Student: The target is a DUF5776 domain-containing protein from Staphylococcus equorum: MTADKAFVTEINLNKIEGYVSHIPKSVEVIKKCKLYETISFNNDPIKTLKPGMTLDIVDLAFTDKLTPRLKTSDGYYLTANEKFVDIIN

The starting design is an antibody Fv: VH: EVQLVESGGGLVQPGGSLRLSCAASGFTLSDYETHWVRQAPGKGLEWVAYINAKEGHTSYADSVKGRFTISADTSKNTAYLQMNSLRAEDTAVYYCARSDIEGKPDLDYWGQGTLVTVSS VL: DIQMTQSPSSLSASVGDRVTITCRASQSIDLLLAWYQQKPGKAPKLLIYSADDLQSGVPSRFSGSRSGTDFTLTISSLQPEDFATYYCQQDFKRPWTFGQGTKVEIK

Here is the predicted structure of the unmutated complex.
């Protein structure tokens, strides 16, 4: 992890309320959201994630503009916003 | 209160230009995608363009690519649609609307629309 | 581009009628379809998102459903304020596209 990423994580936690702040082992979807191939959500989504789905997480990554995203074990991205996901230990 | 207010519409000759504004209030524009949707008189809705101001991403309908440019000024909480090389078929009411970046993919709030008339 | 085909293009109905409007996508759009209501001189209003989720503040007489690439908006008991034009819209793949609209008129 670079110094920029570590610094960004600390500052972003203070500025972006309502986002997952630590890398979870998995999450449960609690509100419909989308799965993407890219971290920035600049491509079309590949599918909808429905409430009750669980996903294994391998990273809490950040876009160039410091928006947190969850990376799945399959290498896809979804929102880290707690309105849409709950952490599962 | 969430509001979107379009302005800048009017009468213009073919080949002319206009810049439309979409002033947002009650929310931070960069937390949402801003979309332009147009409706020709007596016709249906046509998606035109979007911007994600936070990430800097844009996309355009084929009918307007190369002629229209969407942009945002986050310090003014305002999005813009620069329309160049206007044609008669661009005559429409232009709406701006927002979509949540993080979750639901719908256009939950719309402005009142601004009329653009392209006529000789 | 994904084409959205609505039917019927118009219908006449009475207050209290059950109204059904359909929308077919030319290819899979998953469940990423929205329904809008538009009254003359007004902007569209979101009714249903993600095929069957009711937008906040929208009456429960509105509902959405999906079967494959066929989507349905149902108004269980038509009210006087429901006479309007209804549009479906896919938001699965850009460019986002709308159906051509269904005008619901008083009989």
């Amino acid at each position: 992890m670079t110094a920029d990423k570590a610094f960004v994580t600390e500052i972003n936690l203070n500025k972006i309320e309502g986002y997952v702040s630590h890398i979870p082992k998995s999450v449960e979807v609690i509100k419909k959201c989308k799965l993407y191939e890219t971290i920035s959500f600049n491509n079309d989504p590949i599918k909808t994630l429905k409430p009750g789905m669980t996903l294994d997480i391998v990273d809490l990554a950040f876009t160039d503009k410091l928006t947190p995203r969850l990376k799945t074990s399959d290498g896809y991205y979804l929102t880290a916003n707690e309105k849409f996901v709950d952490i599962i230990n | 209160e969430v509001q979107l207010v379009e302005s800048g519409g009017g009468l213009v000759q073919p080949g002319g230009s206009l810049r439309l504004s979409c002033a947002a209030s009650g929310f931070t524009l960069s937390d949402y995608e801003t979309h332009w949707v147009r409706q020709a008189p007596g016709k249906g809705l046509e998606w035109v363009a979007y911007i994600n101001a936070k990430e800097g991403h844009t996309s355009y309908a084929d009918s307007v690519k190369g002629r229209f440019t969407i942009s945002a000024d986050t310090s003014k909480n305002t999005a813009y649609l620069q329309m160049n090389s206007l044609r008669a078929e661009d005559t429409a009411v232009y709406y701006c609307a927002r979509s949540d970046i993080e979750g639901k993919p719908d256009l939950d709030y719309w402005g009142q629309g601004t009329l653009v008339t392209v006529s000789s | 581009d994904i084409q959205m085909t609505q039917s019927p293009s118009s219908l006449s109905a009475s207050v209290g009628d059950r109204v059904t409007i359909t929308c077919r996508a030319s290819q899979s759009i998953d469940l990423l379809l929205a329904w809008y209501q538009q009254k003359p001189g007004k902007a569209p209003k979101l009714l249903i998102y993600s095929a069957d989720d009711l937008q906040s503040g929208v009456p429960s007489r509105f509902s959405g459903s999906r079967s494959g690439t066929d989507f349905t908006l149902t108004i269980s008991s038509l009210q006087p304020e429901d006479f309007a034009t209804y549009y479906c819209q896919q938001d699965f793949k850009r460019p986002w596209t709308f159906g051509q609209g269904t005008k619901v008129e008083i009989k």

How does it sit?

Tutor: All structures and outcomes here are computed predictions, not measurements. Numbering is sequential along each chain, with HC and LC marking the antibody's heavy and light chains.

HC Glu102 in CDR-H3 hydrogen-bonds to target Tyr19 and Thr79 and forms a salt bridge with Arg69. CDR-H2 meets target Ser40, Asn42, Thr63, Lys65 and Thr67. On the light chain, CDR-L1 hydrogen-bonds to target Thr48, CDR-L2 surrounds Lys32, and CDR-L3 rests against Asp44 and Pro45.

Student: What does HC Lys54Arg do in CDR-H2?

Tutor: The prediction is essentially unchanged. Lysine only grazes target Lys65 and Thr67, whereas arginine packs against the first and hydrogen-bonds to the second. HC Glu102 loses its packing on target Thr79, which may offset that.

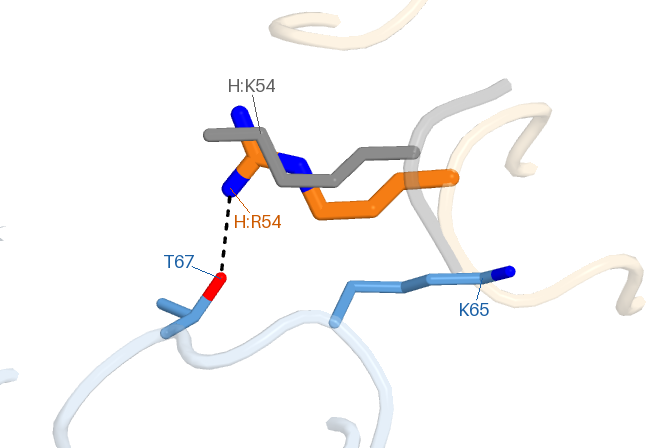
HC Lys54Arg beside target Lys65 and Thr67, with the old side chain gray, the new one orange and target residues blue. These views use one predicted model apiece and draw its polar contacts as dashes; the description keeps to bonds found in a majority of the models.

Student: And HC His57Lys, in the same loop?

Tutor: It comes out level. Histidine lies against target Ser40 and Asn42, while lysine keeps only Asn42, suggesting that the serine contact matters little.

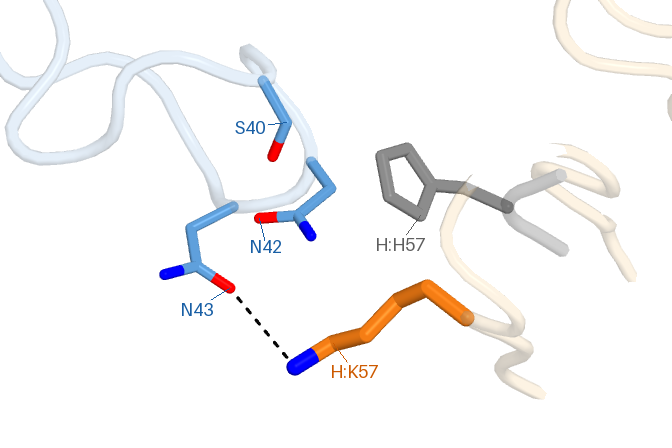
HC His57Lys with target Ser40, Asn42 and Asn43.

Student: What about HC Glu102Arg/LC Asp30Thr, in CDR-H3 and CDR-L1?

Tutor: This is predicted to destabilize the complex severely. No reliable pose emerges, so the new contacts are unknown. Arginine would put a positive charge beside target Arg69, and threonine removes the carboxylate that bonds to target Thr48. Either could contribute.

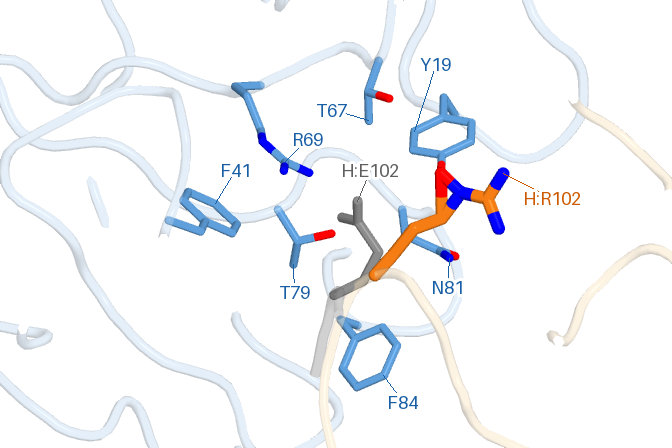
HC Glu102Arg with target Tyr19, Arg69, Thr79 and their neighbors.

Student: How does LC Asp30Ser/Ser50Ala fare, in CDR-L1 and CDR-L2?

Tutor: It falls behind in the prediction, again without a trustworthy pose. LC Asp30 normally bonds to target Thr48's side chain and backbone, which a shorter serine may not reach. LC Ser50 packs on target Lys32 and bonds to it through the backbone, something alanine could in principle preserve. The two effects cannot be separated.

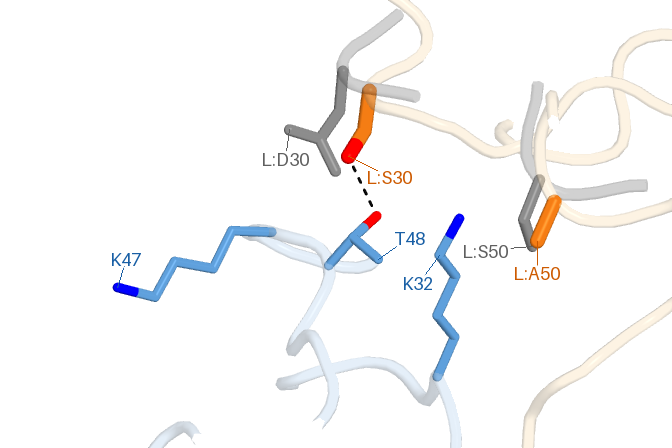
LC Asp30Ser/Ser50Ala with target Lys32, Lys47 and Thr48.

Student: And LC Leu32Met, in CDR-L1?

Tutor: It is predicted to stabilize the complex and becomes the working design. Leucine only brushes target Pro45 and Thr48, but methionine packs against Lys34, Pro45 and Lys47. Its longer, flexible chain probably suits the proline ring and the lysines' hydrocarbon stems. Nearby, HC Lys104 replaces HC Pro105 against target Lys34.

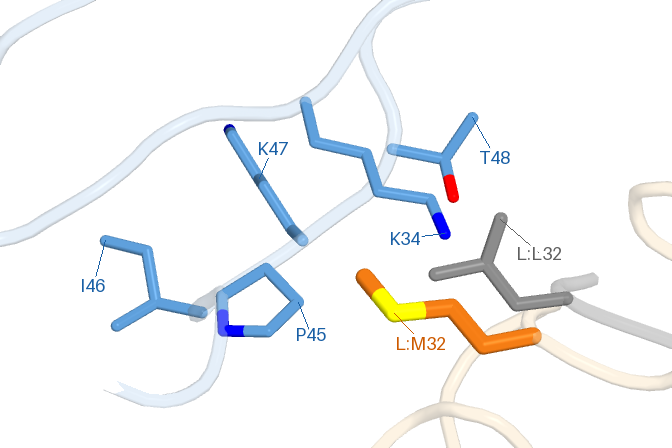
LC Leu32Met with target Lys34, Pro45, Ile46, Lys47 and Thr48.

Student: What happens with HC Gly103Ala, in CDR-H3?

Tutor: The predicted stability hardly moves. Glycine skims target Lys32, Cys33, Lys34 and Phe84, and alanine's methyl settles against Cys33 and Phe84. It fits, but apparently adds little.

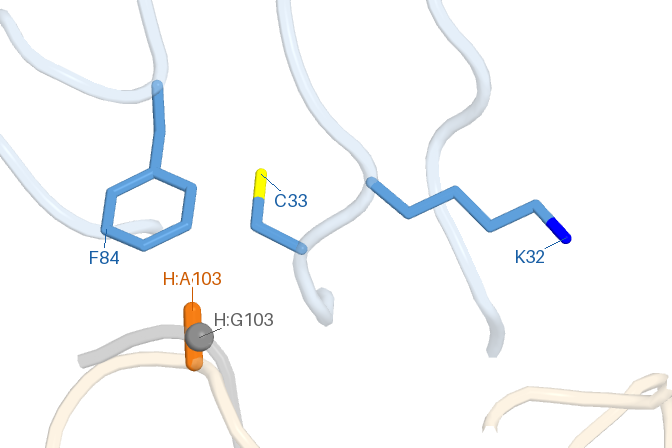
HC Gly103Ala with target Lys32, Cys33 and Phe84.

Student: And LC Asp53Trp, in CDR-L2?

Tutor: It comes out about even with the working design. Aspartate's salt bridge to target Lys32 gives way to tryptophan packing on Pro51. New contacts elsewhere, including a salt bridge from HC Asp100 to target Lys31, may compensate. LC Asp53 stays.

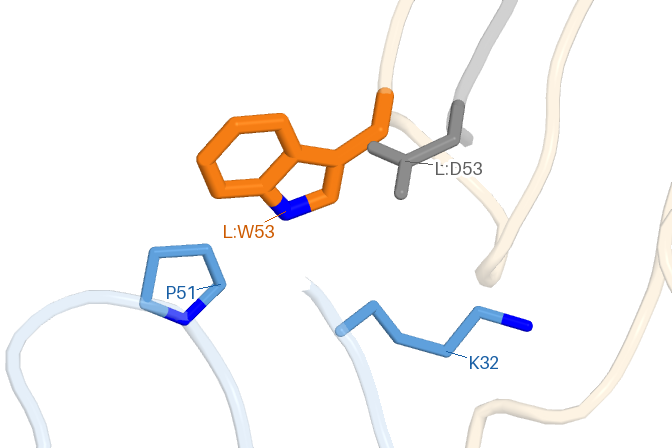
LC Asp53Trp with target Lys32 and Pro51.

Student: What about HC Lys104Met, in CDR-H3?

Tutor: This variant comes out ahead in the prediction and is carried forward. Lysine packs on target Lys34 and Tyr36, with a backbone hydrogen bond to Lys34. Methionine instead lies against Lys32, Cys33, Lys34 and Thr48. Removing a positive charge from this lysine-rich patch plausibly helps.

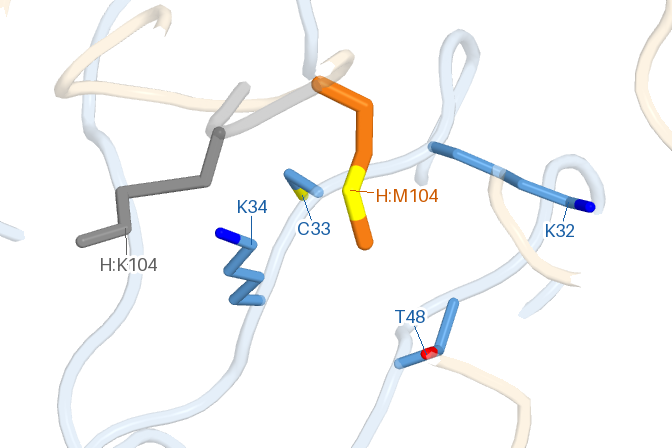
HC Lys104Met with target Lys32, Cys33, Lys34 and Thr48, the old binder overlaid on the new pose.

Student: How does HC Lys54Tyr do?

Tutor: It makes no appreciable difference to the prediction. Tyrosine turns lysine's glancing contact into packing on target Lys65 and a hydrogen bond to its backbone. As with arginine, closer contact here brings no evident gain.

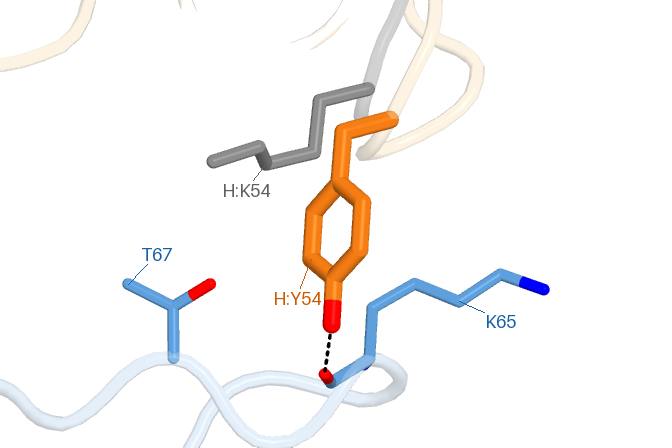
HC Lys54Tyr with target Lys65 and Thr67.

Student: And HC Met104Phe/LC Asp91Gly, in CDR-H3 and CDR-L3?

Tutor: Together they are predicted to destabilize the complex. Phenylalanine keeps methionine's contacts except target Lys34. LC Asp91 has no consistent partner, and glycine just grazes target Pro45. Two salt bridges disappear, HC Asp106 with target Lys34 and LC Arg94 with target Asp44. That may be the cost, though neither substitution can be singled out.

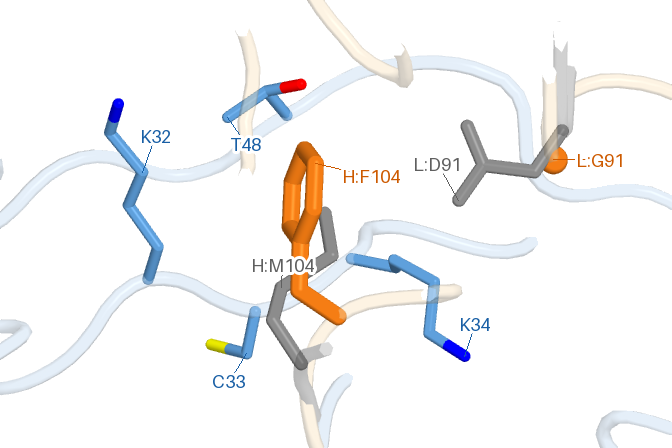
HC Met104Phe/LC Asp91Gly with target Lys32, Cys33, Lys34 and Thr48.

Student: What does HC Tyr50Arg do in CDR-H2?

Tutor: The predicted complex is about as stable as before. Tyrosine scarcely reaches target Asn42, while arginine hydrogen-bonds to it, and LC Arg94 gains a bond to its backbone. The contacts don't explain why this yields no advantage.

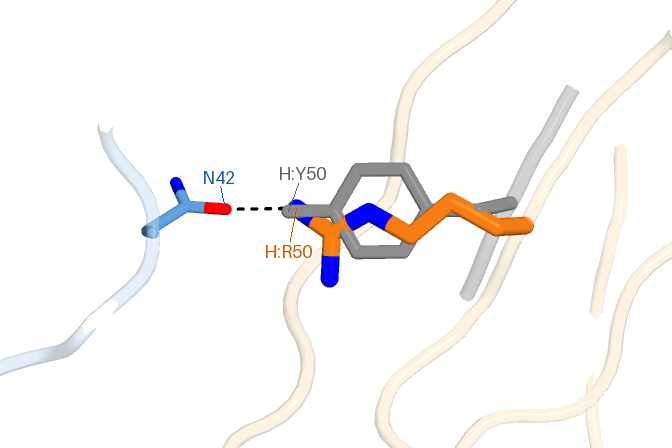
HC Tyr50Arg with target Asn42.

Student: What about HC Glu102Asp/Gly103Met?

Tutor: That pair comes out behind in the prediction. Aspartate retains target Tyr19 and Arg69 but loses Thr79, while methionine packs on Phe84. LC Arg94 also loses its salt bridge to target Asp44. A bulky replacement for glycine might displace the loop, but this variant doesn't isolate that.

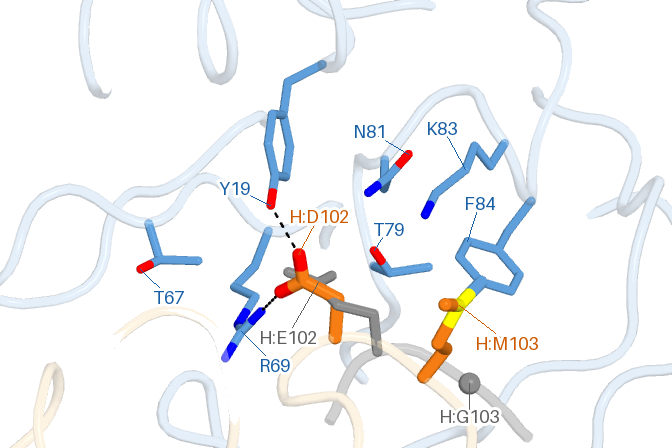
HC Glu102Asp/Gly103Met with target Tyr19, Arg69, Thr79, Phe84 and their neighbors.

Student: And HC Glu102Asp/Met104Asn?

Tutor: This combination is predicted to stabilize the complex, and both substitutions enter the working design. Aspartate keeps glutamate's bonds to target Tyr19, Thr79 and Arg69 and adds Asn81. Asparagine trades methionine's broad packing for a hydrogen bond to target Lys32's backbone and contact with Phe84. In CDR-H2, HC Lys54 now packs on target Lys65 and bonds to Thr67, while HC Glu55 switches its bond from Thr67 to the Lys65 backbone. The shorter side chains may let the loop seat better, but the credit belongs to the pair.

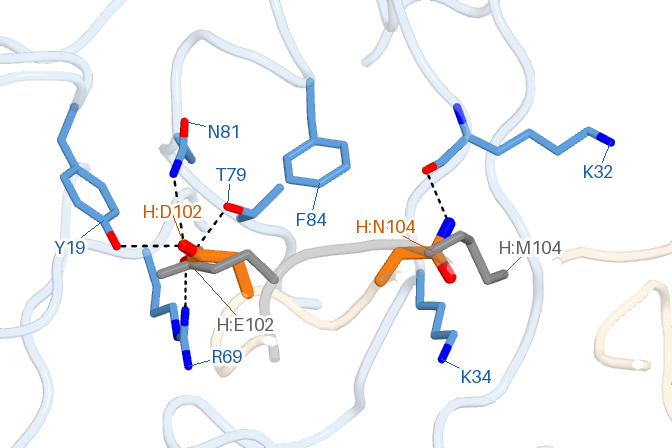
HC Glu102Asp/Met104Asn with target Tyr19, Lys32, Lys34, Arg69, Thr79, Asn81 and Phe84.

Student: How does LC Phe92Leu fare, in CDR-L3?

Tutor: It trails the working design in the prediction. Both residues touch target Asp44 and Pro45 only lightly, and phenylalanine also brushes Ile46. Farther away, HC Glu55 loses its bond to target Lys65's backbone. The local contacts offer little explanation.

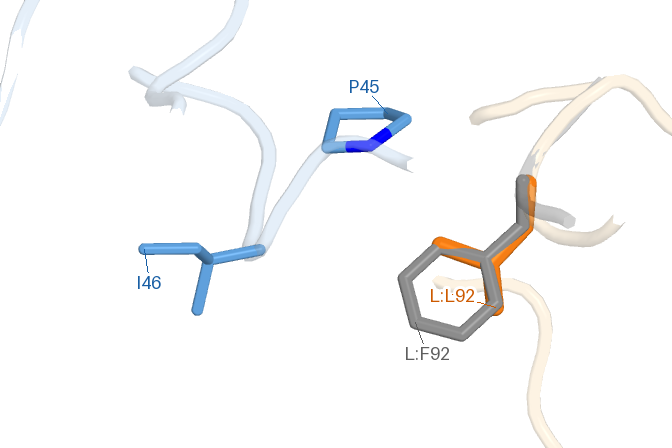
LC Phe92Leu with target Pro45 and Ile46.

Student: And HC Asn104Ile?

Tutor: It is predicted to destabilize the complex. Isoleucine packs on target Lys32 and Cys33 but cannot make asparagine's side-chain hydrogen bond. HC Ile101's backbone bond to target Arg69 goes too, as does HC Glu55's bond to Lys65. With HC Asp102 present, a small polar side chain seems to position the loop better.

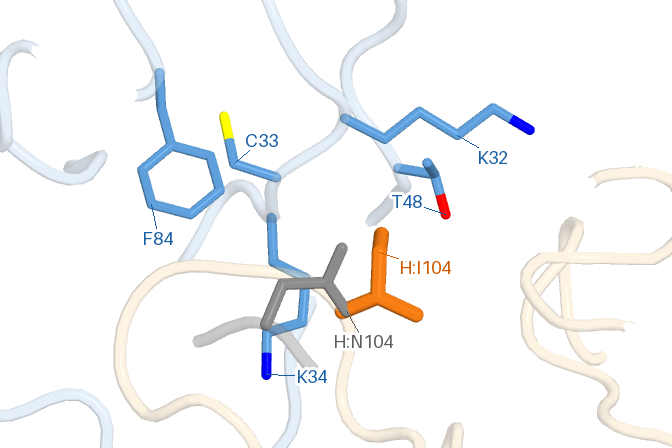
HC Asn104Ile with target Lys32, Cys33, Lys34, Thr48 and Phe84.

Student: What about HC Lys54Tyr/LC Phe92Leu?

Tutor: This variant comes out far behind in the prediction. Tyrosine keeps the packing on target Lys65 but drops the bond to Thr67, and leucine packs on Pro45. HC Glu55 loses contact with target Lys65, and LC Arg94 loses its backbone bond to Asp44. Leucine alone is already unfavorable. Tyrosine, neutral earlier, may add to the penalty now that HC Lys54 has a bond to lose.

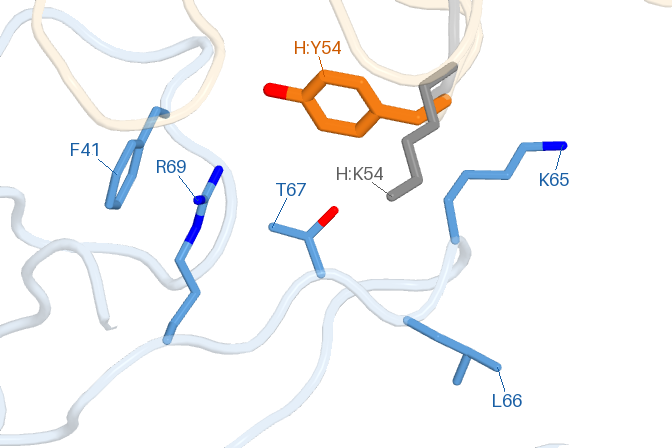
HC Lys54Tyr with target Phe41, Lys65, Leu66, Thr67 and Arg69.

Student: And LC Met32Phe?

Tutor: The prediction puts it behind. Phenylalanine keeps methionine's packing on target Lys34, Pro45 and Lys47 but loses Thr48. HC Ile101 also loses its bond to target Arg69, and HC Asn104 leaves Phe84. The rigid ring probably fits less well and disturbs CDR-H3.

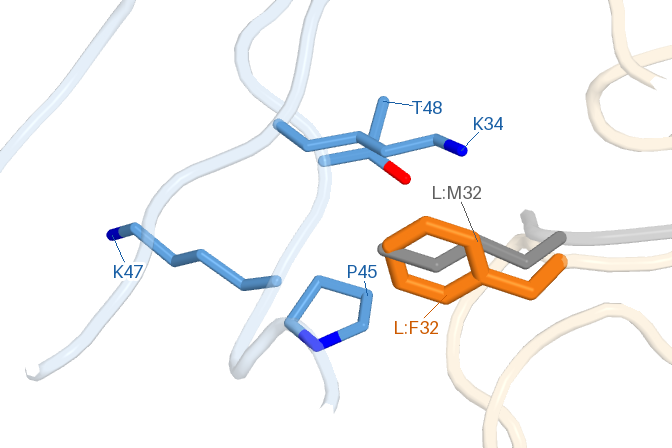
LC Met32Phe with target Lys34, Pro45, Lys47 and Thr48.

Student: Which design is best overall?

Tutor: The one carrying HC Glu102Asp/Lys104Asn and LC Leu32Met. It comes out far ahead of the start, with a confidently predicted interface: VH: EVQLVESGGGLVQPGGSLRLSCAASGFTLSDYETHWVRQAPGKGLEWVAYINAKEGHTSYADSVKGRFTISADTSKNTAYLQMNSLRAEDTAVYYCARSDIDGNPDLDYWGQGTLVTVSS VL: DIQMTQSPSSLSASVGDRVTITCRASQSIDLMLAWYQQKPGKAPKLLIYSADDLQSGVPSRFSGSRSGTDFTLTISSLQPEDFATYYCQQDFKRPWTFGQGTKVEIK

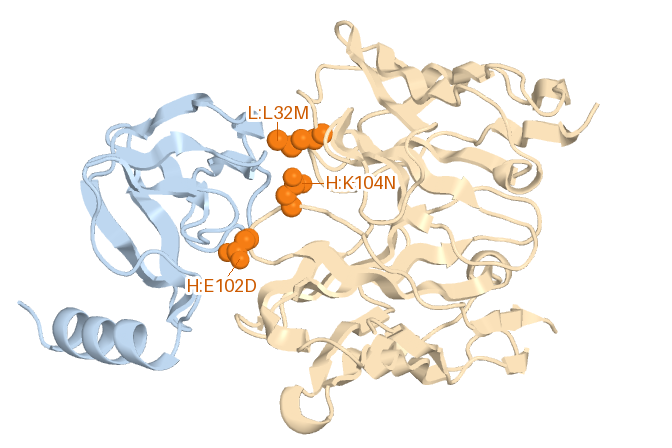
The final complex, with the target pale blue, the binder pale orange and the changed side chains as orange spheres.

Student: So what does this target want from a binder?

Tutor: The predictions favor acidic side chains facing its basic surface. HC Asp102 meets target Arg69 amid hydrogen bonds to Tyr19, Thr79 and Asn81. HC Asp106 and LC Asp91 pair with target Lys34, HC Asp100 with Lys83, and LC Asp52 and Asp53 with Lys32, although LC Asp53 appears replaceable.

They also favor flexible methionine at LC 32 and, alongside HC Asp102, neutral, polar asparagine at HC 104. Around these, they support keeping LC Phe92, LC Asp30 against target Thr48, LC Arg94 against target Asp44, and HC Lys54 and Glu55 beside target Lys65.

They disfavor phenylalanine at LC 32, leucine at LC 92 and isoleucine in place of HC Asn104. Arginine at HC 102, bulk at HC 103 and replacing LC Asp30 or Asp91 are suspect too, though seen only in pairs. Extra contacts at HC 50 or 54 bring no predicted gain by themselves.